# Minibinder variants against a Streptomyces EFG/EF2 domain-containing protein

The surface covered by the binder ran across several strands, over an adjacent helix and onto a proline-rich loop near the target's C-terminus. The target was a translation elongation factor EFG/EF2 domain-containing protein from Streptomyces, possibly a single domain of it, and the binder was a helical protein of 90 residues.

Target sequence: MGRMTTEPRTFPPRALRDVRATYVRQGGCPSFFAQVVADFEPWEQGVEFEVAVTRAVPGWSSEEVSDLHEAFGSGVREELAALGPGTTVAVAVVLRSIKVHEVDSNALAFRHSGRLAVRNALIEAYGPPPRPRRMRP

Starting binder: NYLYDDIVYTLDEAYEIMKKAFGDGEETKELESIKNNFSKMPPREGKAKLEKLHEKLEGQLGDEEKFHKIYMILQNIEQVIAMLNYLINQ

Predicted starting complex, target first:
Amino acid sequence: MGRMTTEPRTFPPRALRDVRATYVRQGGCPSFFAQVVADFEPWEQGVEFEVAVTRAVPGWSSEEVSDLHEAFGSGVREELAALGPGTTVAVAVVLRSIKVHEVDSNALAFRHSGRLAVRNALIEAYGPPPRPRRMRP
Amino acid sequence: NYLYDDIVYTLDEAYEIMKKAFGDGEETKELESIKNNFSKMPPREGKAKLEKLHEKLEGQLGDEEKFHKIYMILQNIEQVIAMLNYLINQ
């Protein structure tokens, strides 16, 4: 009998450490920039989020930086929530470091970096998605 | 098999950005070499070379005009590193 549904899987299938994501908006105005490094570790269930960033960000208040961390986490949760029913999410996400640009970094940029970090983690876990992966011109 | 196509495609995108922004500099030549020799390179060697290139490019962030171009290149390199990590753990 042939398979009628996609086999279930659990994200992540193993610890995915030092996942990098550099979000940059090409051209246009305004420009956006966010860079993050995060770990994705197996967890009991759901999405656990931890901030392990220890370095102060010159020119940014603690509250401003915390807003960037929260935006990153929102992007991570958003992208993980978009996974289909064939993927069960049971992950601890540990934010290791961020890099900002004085003018181009904001919460929206960091939300995008969260989505990109998940996409890069999925590539590391399961390989790139099947074709078409991304519409090209 | 399609994984190699995806890697080459992503490196080509980074190469085109680098060539247009930086010409035939040392880093452009290194990326071209990695791209052209990728299929004959063990995944761990390719990863190590791309990580060194990533670090070298980050060290060149003093030019605000090229800041976004450098990070677009790094974004593509990070995706290839993720694909190489997938291969290494198979």

All structures and binding outcomes described here were predicted by computation, not measured. Each round made one mutation in the reference, meaning the best binder up to that point, and only improvements were carried forward.

## Helix 4 against the target's helix and strands

Round 1 tested A82W in binder helix 4, where alanine rested against target Ile123. Binding with A82W was predicted to worsen sharply. The complex could not be modelled reliably, so the tryptophan's contacts were unknown, but its ring was probably too large for the space beside the target's helix.

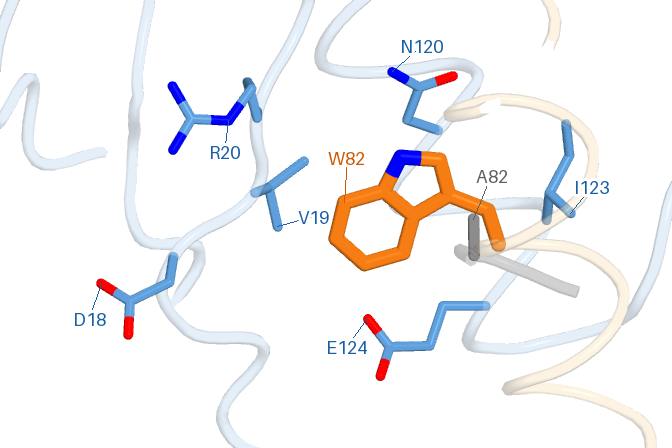
A82W, with the old side chain in gray, the new one in orange and target residues, including Arg20, Asn120, Ile123 and Glu124, in blue. These views use one predicted model apiece and draw its polar contacts as dashes; the text follows the consensus of the predictions, so the two can differ.

Round 2 applied Y86F to a tyrosine lying along target Glu124, Ala125, Tyr126 and Gly127. The prediction: essentially no change in binding. Phenylalanine covered the same stretch, suggesting that the hydroxyl added little.

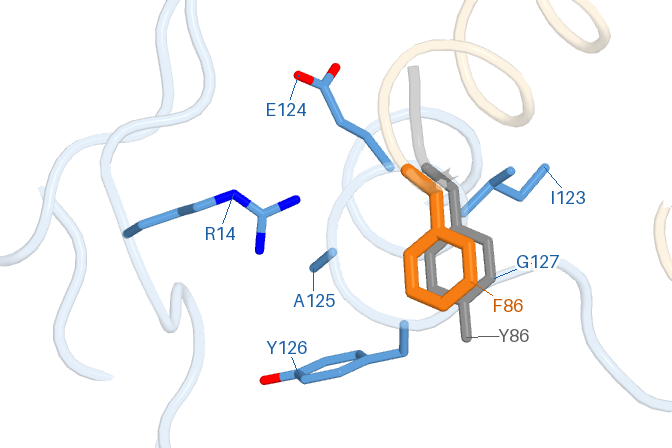
Y86F beside target Arg14 and the stretch from Ile123 to Gly127.

Round 3 introduced Q79R, replacing a glutamine that only grazed target Leu116, Asn120 and Ile123. After Q79R, the predicted affinity was higher, and this variant became the reference. Arginine settled against target Ile123, and its longer aliphatic stem may have covered that hydrophobic side chain more fully.

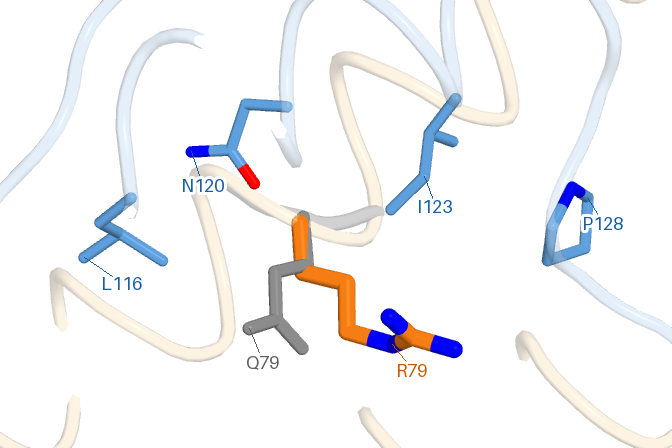
Q79R with target Leu116, Asn120, Ile123 and Pro128.

In round 4, L74R replaced a leucine in marginal contact with Thr22 and Gln35 on the target's strands. Engineered into the reference, the mutation loosened modelled binding. Arginine merely brushed target Gln35, while binder Glu58 lost its hydrogen bond to that residue. A long, charged side chain without a partner may have disturbed its neighbours.

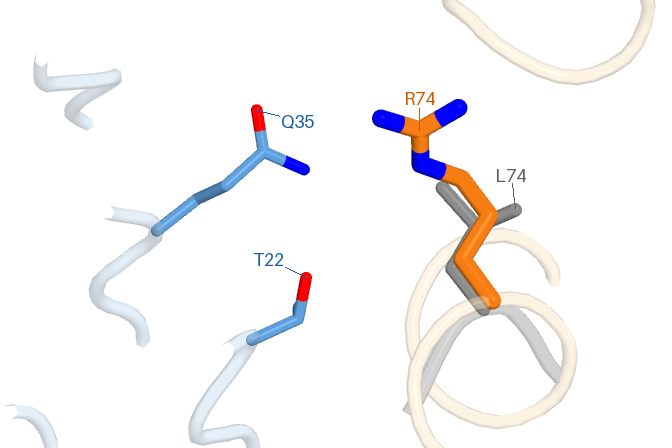
L74R with target Thr22 and Gln35.

Round 5 tested F67Y, where phenylalanine lay against target Phe33 and His101. The model indicated largely unaltered binding. Tyrosine stayed on His101 and exchanged the Phe33 contact for a hydrogen bond to target Asp104, while binder Glu64 lost its bond to His101. These changes plausibly cancelled out.

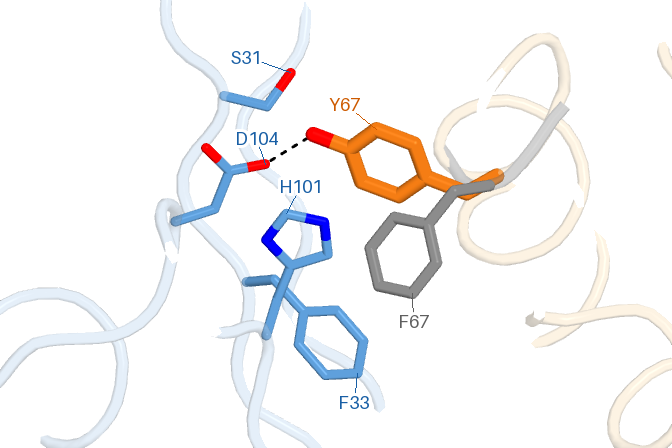
F67Y among target Ser31, Phe33, His101 and Asp104.

## The binder loop facing target Gln35 and Lys99

Round 6 introduced E58V at a loop glutamate that was hydrogen-bonded to target Gln35. Computed binding with E58V worsened greatly. Valine touched target Gln35 and Lys99 but had no polar group to offer either. Binder Glu64 also lost its bond to target His101, and binder His68 its contacts with target Val24 and Asp104, suggesting that the mismatch unsettled the start of helix 4.

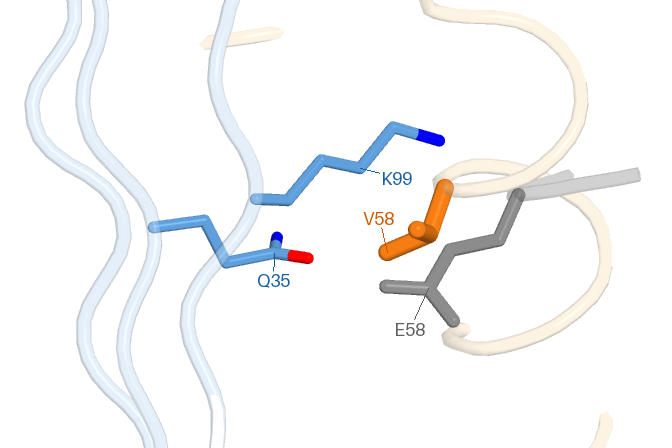
E58V with target Gln35 and Lys99.

Round 7 applied E58D to the same glutamate, still bonded to target Gln35 in the reference. The prediction: a better binder, which became the reference and carried both Q79R and E58D. Aspartate formed a salt bridge with target Lys99 in place of the hydrogen bond. Being one methylene shorter, it probably positioned the carboxylate better for the lysine.

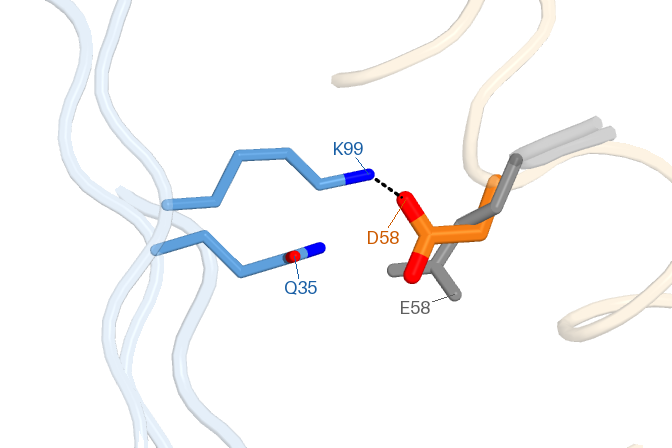
E58D with target Gln35 and Lys99.

## The target's proline-rich loop, helix and strands

Round 8 tested D6E in binder helix 1, where aspartate formed a salt bridge with target Arg131. After D6E, the expected affinity was about the same. Glutamate kept the bridge and reached target Pro128, while binder Tyr2 moved its hydrogen bond from the backbone of target Pro128 to that of Pro129. This loop apparently accommodated either length of acid.

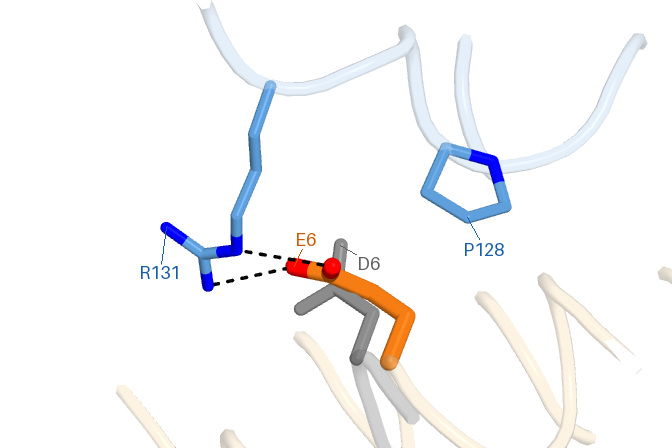
D6E with target Pro128 and Arg131.

In round 9, A82E replaced the alanine resting on target Ile123. Built into the reference, the mutation loosened predicted binding severely. Glutamate contacted target Asn120, Ile123 and Glu124, bringing its negative charge close to that of Glu124. Farther away, binder Tyr2 lost its hydrogen bond to target Pro128 and its contact with Pro130. Repulsion probably contributed, although the similar result with neutral tryptophan pointed to limited room as a shared cause.

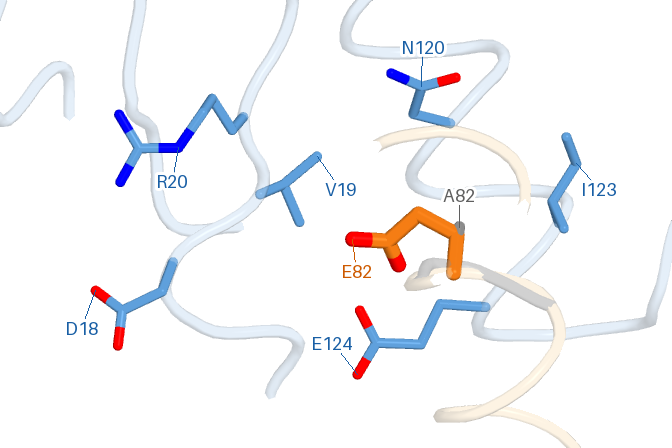
A82E with target Arg20, Asn120, Ile123 and Glu124.

Round 10 introduced E78H. The glutamate had lain across target Arg20, Ala21 and Thr22, hydrogen-bonding to the threonine's backbone and side chain. The model returned impaired binding. Histidine kept those bonds but now leaned on target Arg20 and Gln35, and binder Tyr2 came away from target Pro128. The rigid ring may have fitted the strand less well and shifted the binder.

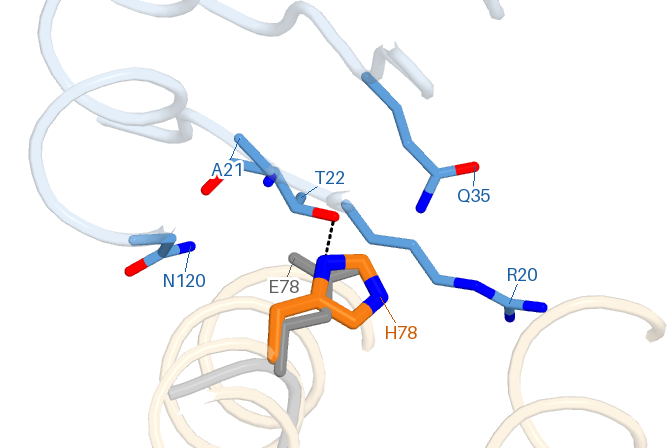
E78H with target Arg20, Ala21, Thr22 and Gln35.

Round 11 tested H54D in binder helix 3, where histidine lightly touched target Arg20 and Gln35. Binding with H54D was computed to worsen. Aspartate nevertheless gained a salt bridge with Arg20, so the contacts did not explain the result.

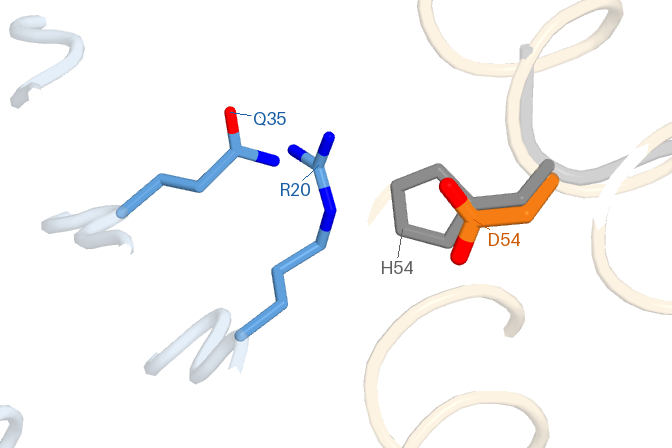
H54D with target Arg20 and Gln35.

Round 12 applied D6A to the aspartate paired with target Arg131. The computed result: no appreciable change in binding. Alanine gave up the salt bridge and touched target Pro128, while binder Arg79 no longer sat near the like charge of Arg131. The bridge was either worth little or offset by such adjustments.

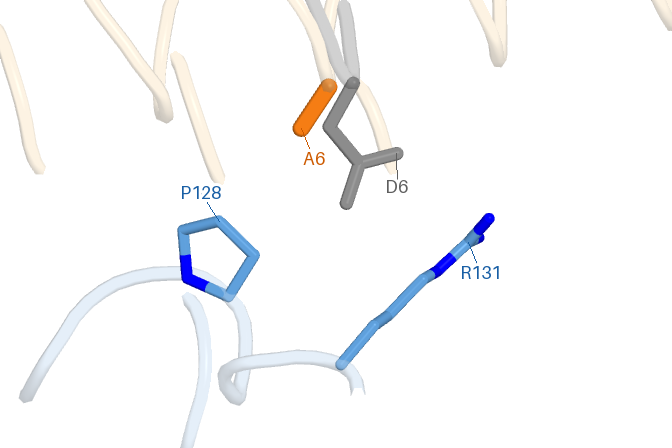
D6A with target Pro128 and Arg131.

In round 13, Y2W replaced a tyrosine that lay on target Pro128 and Pro130 and hydrogen-bonded to the Pro128 backbone. After Y2W, the modelled affinity was much the same. Tryptophan lacked the bond but spread across target Pro128, Pro129 and Pro130. Aromatic rings stack well on prolines, and the broader contact may have compensated.

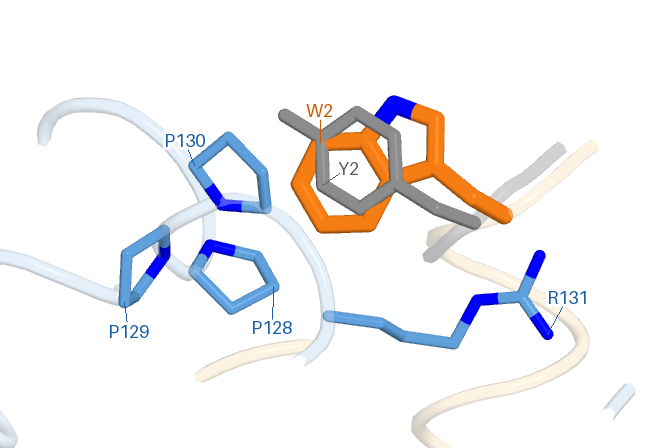
Y2W beside target Pro128, Pro129, Pro130 and Arg131.

Round 14 tested E78V at the glutamate that spanned target Arg20 to Thr22 and bonded to the threonine. Engineered into the reference, the mutation preserved predicted binding. Valine retained only the Arg20 contact, and binder Asp58 gained a hydrogen bond to target Gln35. Neither the glutamate's charge nor its bonds seemed essential, which made histidine's bulk or shape the likelier problem in round 10.

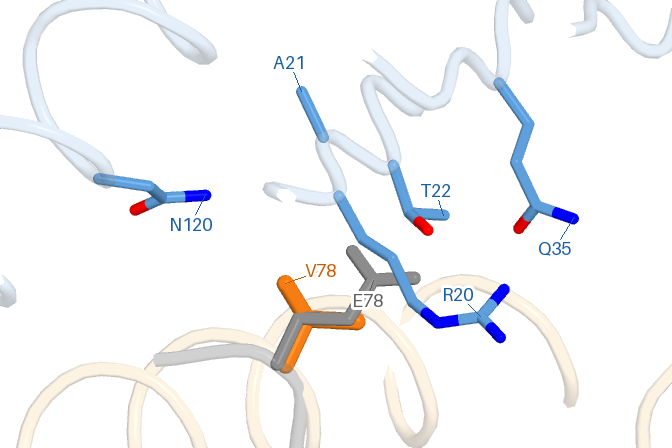
E78V with target Arg20, Ala21, Thr22 and Gln35.

## The rim of the interface

Round 15 introduced G59Q at a loop glycine with no persistent target contact. Model output showed essentially unaltered binding. Glutamine found no lasting partner either, consistent with a position outside the contact surface.

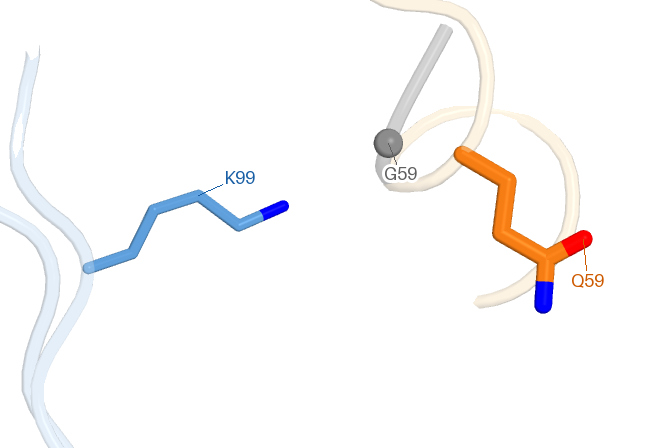
G59Q with target Lys99.

In round 16, Y9K replaced a helix 1 tyrosine lying against target Arg131. Binding with Y9K was predicted to hold. Lysine put a positive charge near that arginine without evident cost, perhaps because solvent screened the repulsion at this edge.

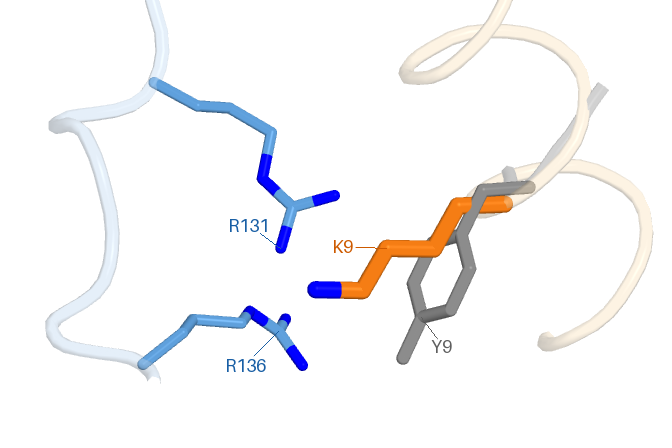
Y9K with target Arg131 and Arg136.

Round 17 applied E64N to the helix 4 glutamate hydrogen-bonded to target His101. The prediction: about the same binding. Asparagine made no stable target contact, while binder Asp58 picked up a hydrogen bond to target Gln35. The bond to His101 therefore appeared dispensable or readily compensated.

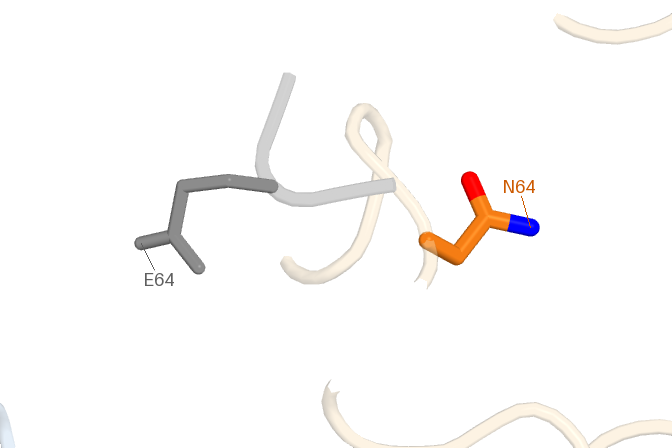
E64N, with the old binder superimposed on the new pose and no target residue near enough to be drawn.

## The whole interface

The best design was the reference from round 7, which carried E58D and Q79R. It was predicted to bind far better than the starting binder, and its interface was modelled with confidence.

Final binder: NYLYDDIVYTLDEAYEIMKKAFGDGEETKELESIKNNFSKMPPREGKAKLEKLHEKLDGQLGDEEKFHKIYMILQNIERVIAMLNYLINQ

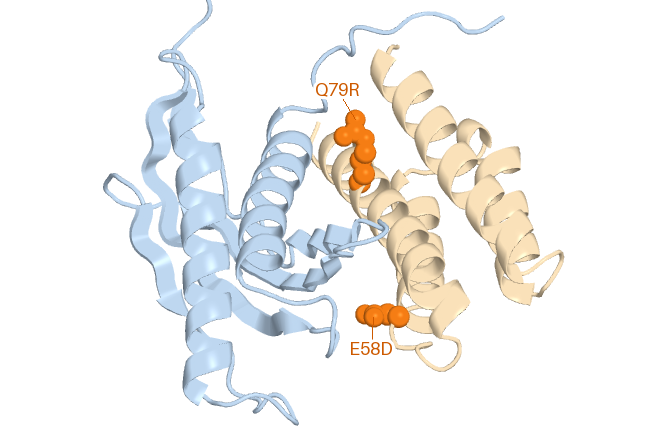
The final complex, with the target in pale blue, the binder in pale orange and the side chains changed by E58D and Q79R as orange spheres.

Helix 4 carried most of the modelled interface. Binder Phe67, His68, Tyr71 and Met72 covered the patch around target Val24 and Phe33, and binder Gln75 and Glu78 hydrogen-bonded to target Thr22. Binder Arg79, Ala82 and Met83 surrounded target Ile123, while binder Tyr86 lay over the end of the target's helix. From helix 1, binder Tyr2 and Leu3 met the proline-rich loop. Several of these positions were never mutated, so their preferences remained untested.

On the binder, the predictions favored aspartate at position 58 to pair with target Lys99, arginine at 79 to lie on target Ile123, and a side chain as small as alanine at 82. They accepted either aromatic residue tried at positions 2, 67 and 86, glutamate or valine at 78, and the substitutions made at 6, 9, 59 and 64. They weighed most heavily against a bulky or acidic residue at 82 and nonpolar valine at 58, and also against replacing Leu74 with arginine, Glu78 with histidine or His54 with aspartate.